The target was a bacterial toluene-4-monooxygenase system B family protein.

Target sequence: MIDLAGAILVPSRRVRRRRGALAPSPSSFIEEPTMALFPVISNFQEDFVLLLLPVDTENTMDEVAAAAAHHSVGTRVAPRPDKVVRVRRQGASDFFPRDQRLAETGVRPMETLEFIFCDA

Starting minibinder sequence: EERALEEFLRTLEREYNSATPEQRRQIIESQYELIEEMERLGADDPTIQRILRRLKQVLERLESQ

All structures and binding outcomes described here were computed, and none was measured in an experiment.

## Mutant 1

With Ile27Phe, predicted binding improved. Ile27, in the binder's second helix, had rested against Phe48 in a target loop, whereas the phenylalanine lay against neighbouring Val49. Binder Met38 also reached target Leu37. The larger ring may have fitted this nonpolar loop better, and the mutant became the baseline.

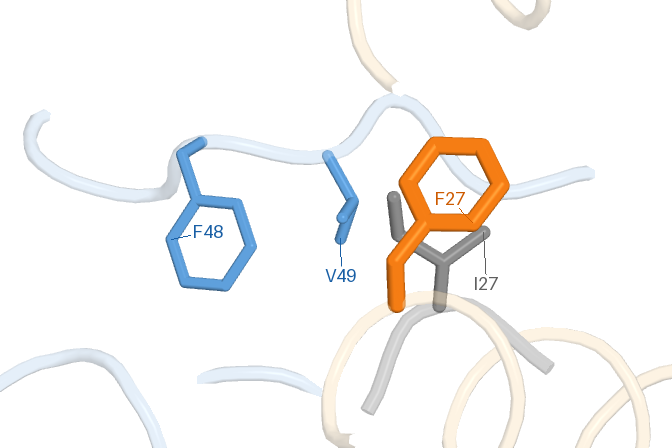
Ile27Phe beside target Phe48 and Val49, with the old side chain in gray, the new one in orange and target residues in blue. In every panel, a dashed line is a polar contact in that particular model; some don't hold up in repeat predictions, and the text doesn't count them.

## Mutant 2

Phe8Tyr was a predicted setback. Phe8, in the first helix, had nestled among target strand residues Ile41, Leu50, Leu51 and Leu52. Tyrosine hydrogen-bonded to the backbone of Leu50 and Leu52 but lost Leu51, while binder Leu34 lost target Leu53 and Met38 lost target Leu37. The new bonds may not have repaid the cost of burying a hydroxyl, and the baseline stayed.

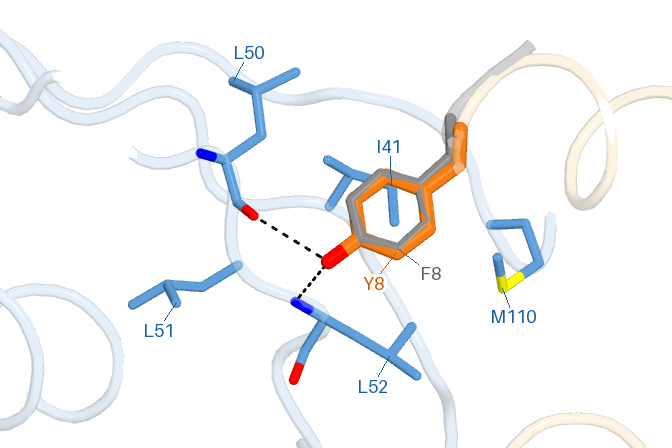
Phe8Tyr with target Ile41, Leu50, Leu51, Leu52 and Met110.

## Mutant 3

Together, Leu5Ala, Leu12Ile and Glu37Met greatly destabilized the modelled complex. In the first helix, Ala5 only grazed target Met110, and Ile12 lost the contact leucine had made with target Leu50. In the second, Met37 kept target Pro54 but could not replace glutamate's hydrogen bond to target His71. Each mutation gave something up, so none could be singled out, and all were dropped.

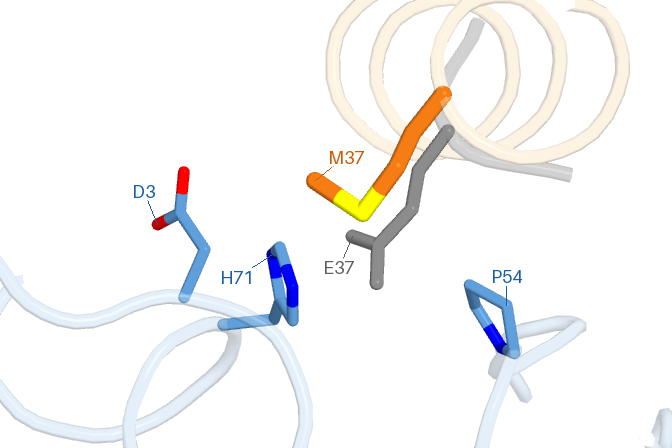
Glu37Met with target Asp3, Pro54 and His71.

## Mutant 4

The model suggested that Leu34Ile left affinity about where it was. Leu34, in the second helix, had covered target Leu51 through Pro54, along with His71. Isoleucine, which branches closer to the backbone, kept Leu51, Leu52 and His71 but lost Leu53 and Pro54. The lost contacts seemed dispensable, and the baseline was unchanged.

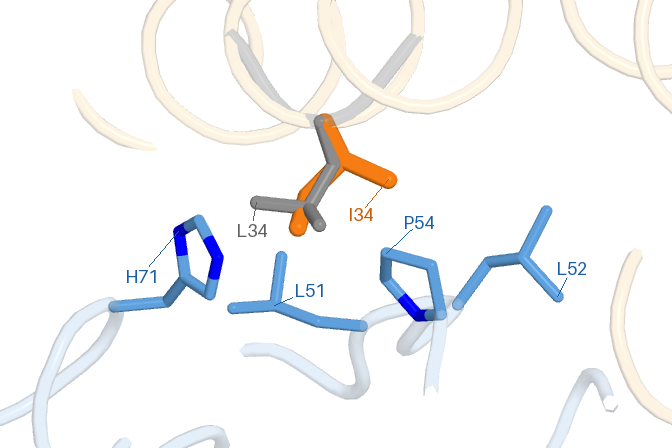
Leu34Ile with target Leu51, Leu52, Pro54 and His71, the old binder laid onto the new pose.

## Mutant 5

The binder bearing Glu15Arg was predicted to stick far worse than the baseline. Glu15, in the first helix, had hydrogen-bonded to the backbone of target Leu50, while arginine merely leaned against that residue. Binder Gln26 also lost target Phe48, and Leu34 lost target Leu52 and Leu53. Despite some new contacts elsewhere, this baseline may have relied on the glutamate's bond, and the mutation was discarded.

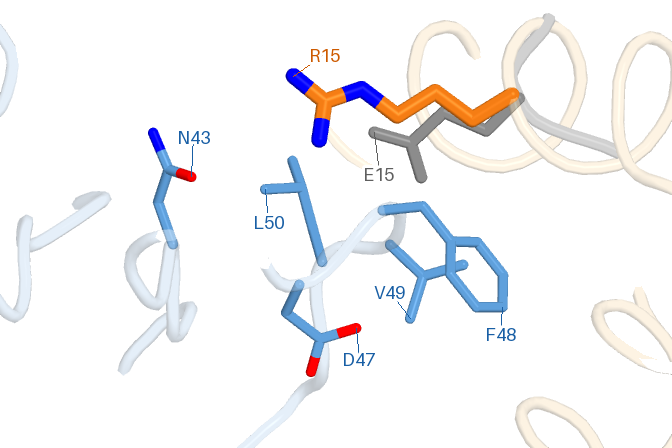
Glu15Arg with target Asn43, Asp47, Phe48, Val49 and Leu50.

## Mutant 6

Combining Phe8Tyr, Glu15Asn and Leu34Ile loosened the binder's predicted hold. Tyr8 again bonded to the target backbone, Ile34 lost target Leu53, and the shorter Asn15 gave up the hydrogen bond to target Leu50. Binder Gln31 and Glu37 also lost their bonds to target Leu50 and His71, respectively, although Gln26 gained one to target Arg76. The polar losses may have outweighed the gains, and the baseline stood.

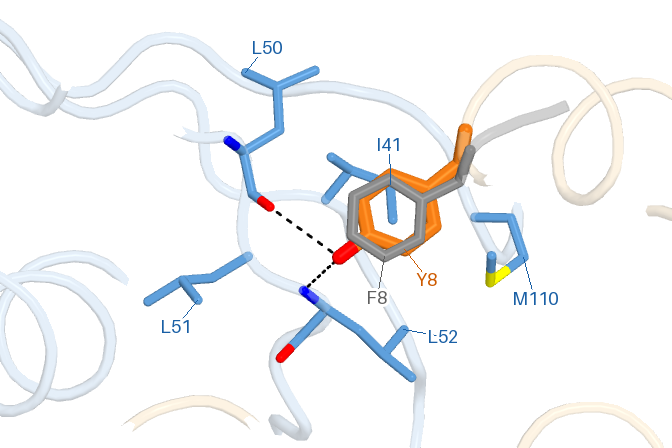
Phe8Tyr with target Ile41, Leu50, Leu51, Leu52 and Met110.

## Mutant 7

With Glu37Phe, predicted binding worsened sharply. The ring kept glutamate's contact with target Pro54 but could not hydrogen-bond to target His71. Binder Leu34 and Met38 also lost target Leu53 and Leu37, respectively. This baseline may have needed a polar partner for His71, or the ring may have been too bulky. The mutation was not kept.

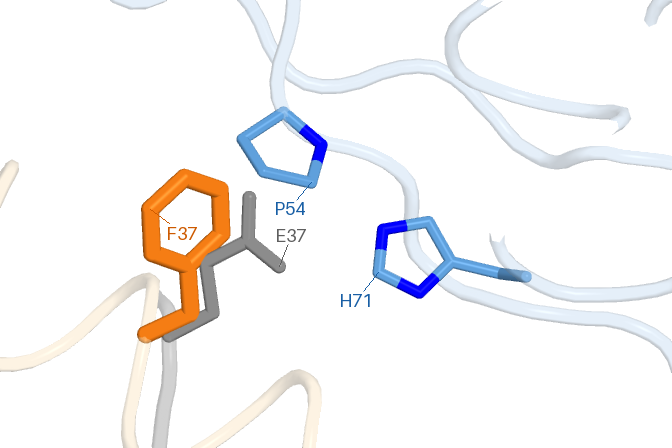
Glu37Phe with target Pro54 and His71.

## Mutant 8

The set of Phe8Tyr, Glu15Pro and Met38Ile amounted to a computed setback. Tyr8 made its backbone bonds and reached target Met110, while Ile38 preserved methionine's contacts with target Leu37, Leu52 and Pro54. Pro15 touched target Phe48, but neither it nor binder Gln31 now bonded to target Leu50. Proline may have distorted the first helix, though Phe8Tyr alone had already been unfavorable. The baseline remained.

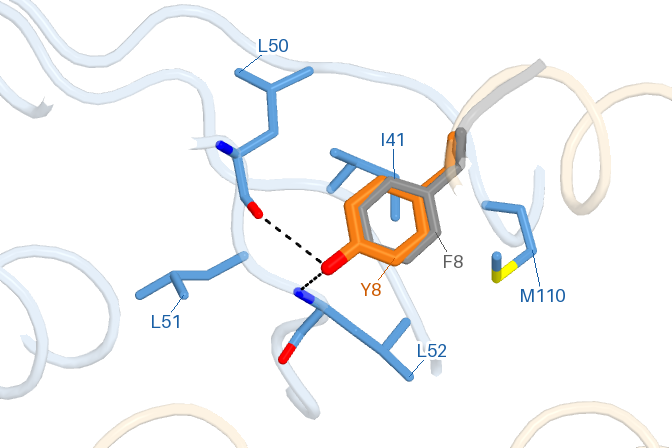
Phe8Tyr with target Ile41, Leu50, Leu51, Leu52 and Met110.

## Mutant 9

Phe8Val, Gln23Trp and Met38Tyr together severely destabilized the predicted complex. The binder could not be placed reliably, so its new contacts were unknown. Valine removed the ring from the target's leucine-rich strand, tryptophan added bulk where Gln23 had met target Phe48, and tyrosine stiffened a side chain that had fitted against target Leu37, Leu52 and Pro54. Any of these could have spoiled the fit, and none was retained.

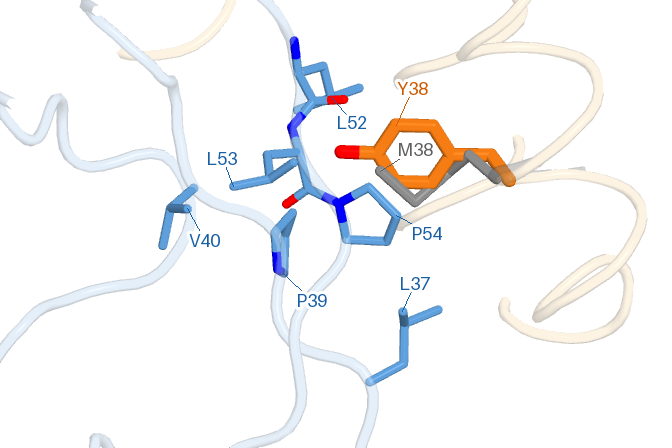
Met38Tyr with target Leu37, Pro39, Val40, Leu52, Leu53 and Pro54, the mutant laid onto the baseline's pose.

## Mutant 10

According to the model, Phe8Ile, Phe27Met and Ile51Phe left affinity far lower than before. Again, no trustworthy binding arrangement emerged. The mutations removed the rings facing the target's strand and Val49, and enlarged a third-helix residue that had touched target Met110. Like the previous mutant, this one lacked an aromatic residue at binder position 8, a possible but unproven common cause. The baseline was kept.

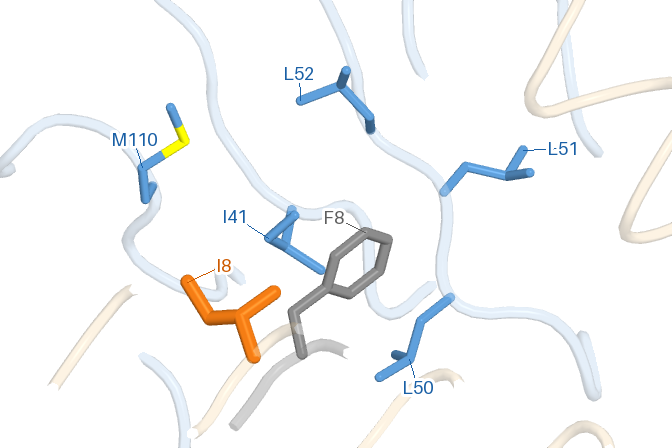
Phe8Ile with target Ile41, Leu50, Leu51, Leu52 and Met110.

## Mutant 11

Carrying Glu1Met, Ser30Ala and Leu34Ile, the binder was expected to stick better than the baseline. At the binder's N-terminus, Glu1 had only brushed target Met110, whereas methionine settled against both Pro109 and Met110, a nonpolar pair suited to its flexible, greasy side chain. Ala30, in the second helix, stayed at the fringe of the interface, and Ile34 made the same contacts as in mutant 4. Binder Glu33 gained a hydrogen bond to target His71.

Leu34Ile alone had been neutral, so the gain probably came from the other mutations or from the combination. All three were carried into the new baseline.

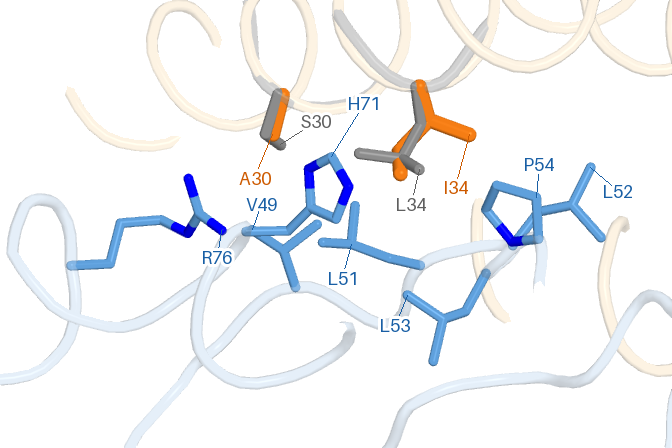
Leu34Ile and Ser30Ala with target Val49, Leu51, Leu52, Leu53, Pro54, His71 and Arg76.

## Mutant 12

Phe8Tyr, Glu15Arg and Gln23Lys made the modelled hold neither tighter nor looser. Tyr8 again traded target Leu51 for backbone bonds, Lys23 kept glutamine's contact with target Phe48, and binder Glu33 lost its bond to target His71. Arg15 touched target Leu50 and bonded to the backbone of Phe48. In this baseline Glu15 had no bond to lose, which may explain why arginine was now tolerated. The set was not adopted.

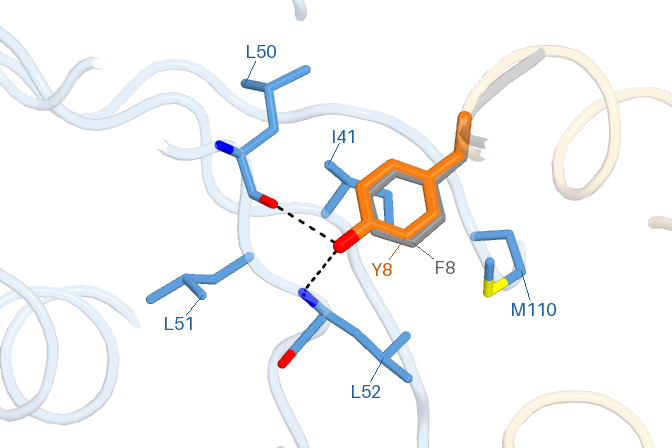
Phe8Tyr with target Ile41, Leu50, Leu51, Leu52 and Met110.

## Mutant 13

With Phe8Tyr alone, predicted binding held steady. Tyrosine bonded to the backbone of target Leu50 and Leu52, lost Leu51 and gained Met110. Unlike in mutant 2, no contacts were lost elsewhere, which may have made the hydroxyl easier to accommodate. It still brought no advantage, and Phe8 stayed.

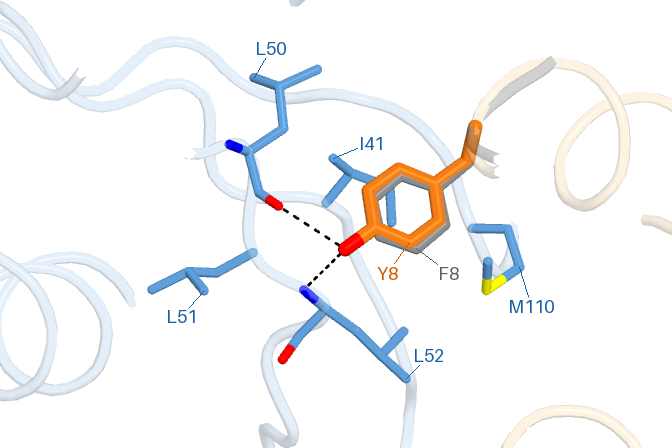
Phe8Tyr with target Ile41, Leu50, Leu51, Leu52 and Met110.

## Mutant 14

Glu37Leu came out as a neutral change in the predictions. Like methionine and phenylalanine before it, leucine kept target Pro54 and lost the bond to target His71. This time, however, binder Glu33 also bonded to His71 and may have covered the loss. Leucine might also simply have fitted better than those side chains. The baseline kept Glu37.

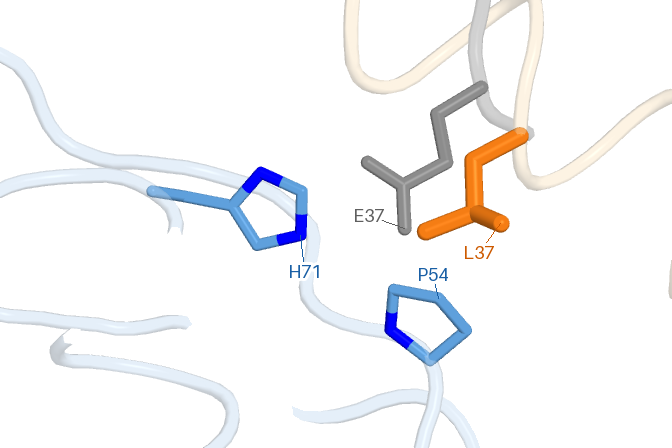
Glu37Leu with target Pro54 and His71.

## Mutant 15

Met1Lys, Leu5Ile and Glu15Tyr jointly destabilized the computed complex. Lysine lost methionine's contacts with target Pro109 and Met110, and binder Glu33 lost its bond to target His71. Ile5 still touched target Met110, and Tyr15 gained a contact with target Phe48. A charged residue at position 1 plausibly undid the nonpolar contact gained in mutant 11, though this was not tested alone. The baseline stood.

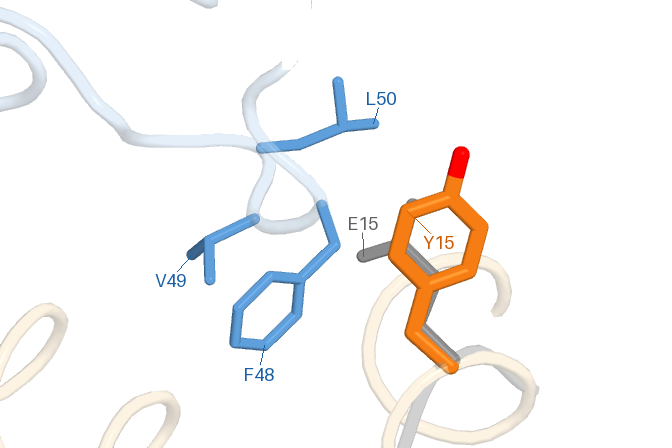
Glu15Tyr with target Phe48, Val49 and Leu50.

## Mutant 16

The model indicated that Glu33Asp, Ile48Leu and Leu55Arg left affinity much lower than before. The shorter Asp33 no longer reached target His71. In the third helix, Leu48 kept target Leu37 but lost Pro39. Arg55 lay against target Leu52 and bonded to its backbone, where leucine had made only glancing contact, while binder Ile34 and Met38 both lost Leu52. The charged side chain may have displaced useful nonpolar packing, but the causes could not be separated. All three mutations were dropped.

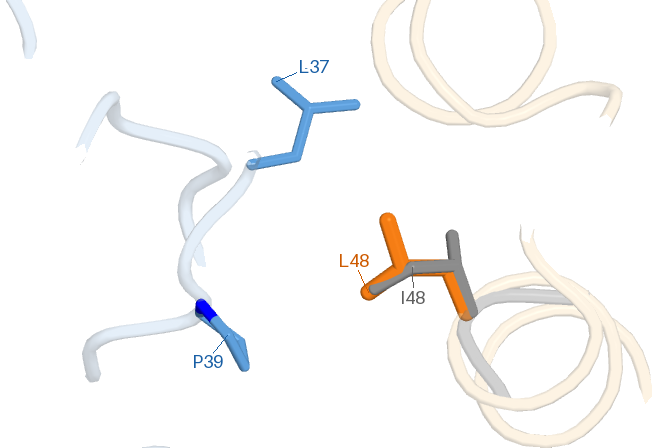
Ile48Leu with target Leu37 and Pro39, the old binder laid onto the new pose.

## Mutant 17

The binder bearing Leu55Ile was predicted to stick about as well as the baseline. Isoleucine made firmer contact with target Leu52, and binder Ile34 picked up target Leu53 and Pro54. The added contacts brought no clear benefit, and the baseline was unchanged.

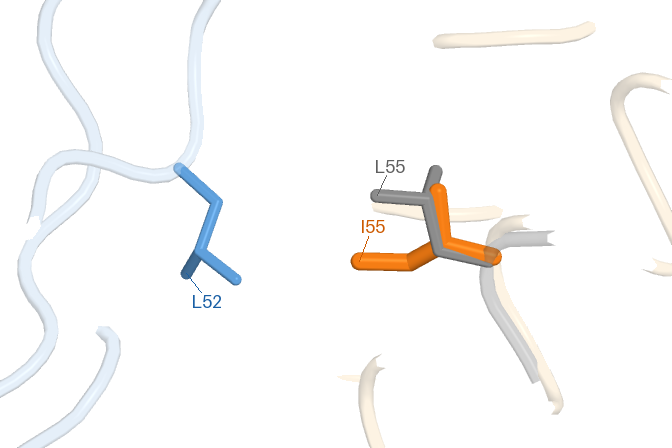
Leu55Ile with target Leu52.

## The final design

The best design was mutant 11, which carried Glu1Met, Ile27Phe, Ser30Ala and Leu34Ile. It was predicted to bind better than the starting design, with a confidently modelled interface.

Final sequence: MERALEEFLRTLEREYNSATPEQRRQFIEAQYEIIEEMERLGADDPTIQRILRRLKQVLERLESQ

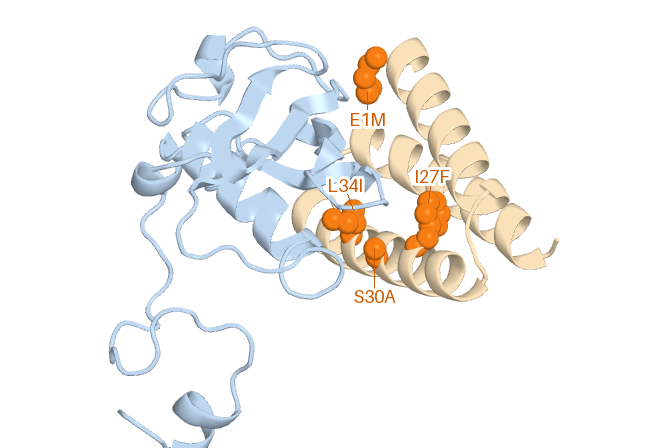
The whole final complex, with the target in pale blue, the binder in pale orange and side chains that differ from the start as orange spheres.

## What the predictions favored

The predictions favored broad nonpolar coverage of the target strand around Leu50 to Pro54. At its center was an aromatic residue at binder position 8, with phenylalanine as good as or better than tyrosine. Leucine or isoleucine at 34, Met38, Leu41 and Ile48 extended the coverage toward target His71, Leu37 and Pro39. The target's loops also suited nonpolar partners: Phe27 against Val49, and probably Met1, alongside Ala4 and Leu5, against the Pro109 and Met110 patch.

The favored polar contacts were binder Gln31 to the backbone of target Leu50, and a glutamate at 33 or 37 to target His71. Mutants that left His71 without a hydrogen bond all fared worse in the predictions.

Other changes to avoid, judging only from combined mutations, were a smaller aliphatic residue at binder position 8, proline in the first helix, and positive charge at positions 1 or 55. Extra contacts did not by themselves improve predicted binding, and the effects of substitutions at 8, 15 and 37 appeared to depend on the rest of the binder.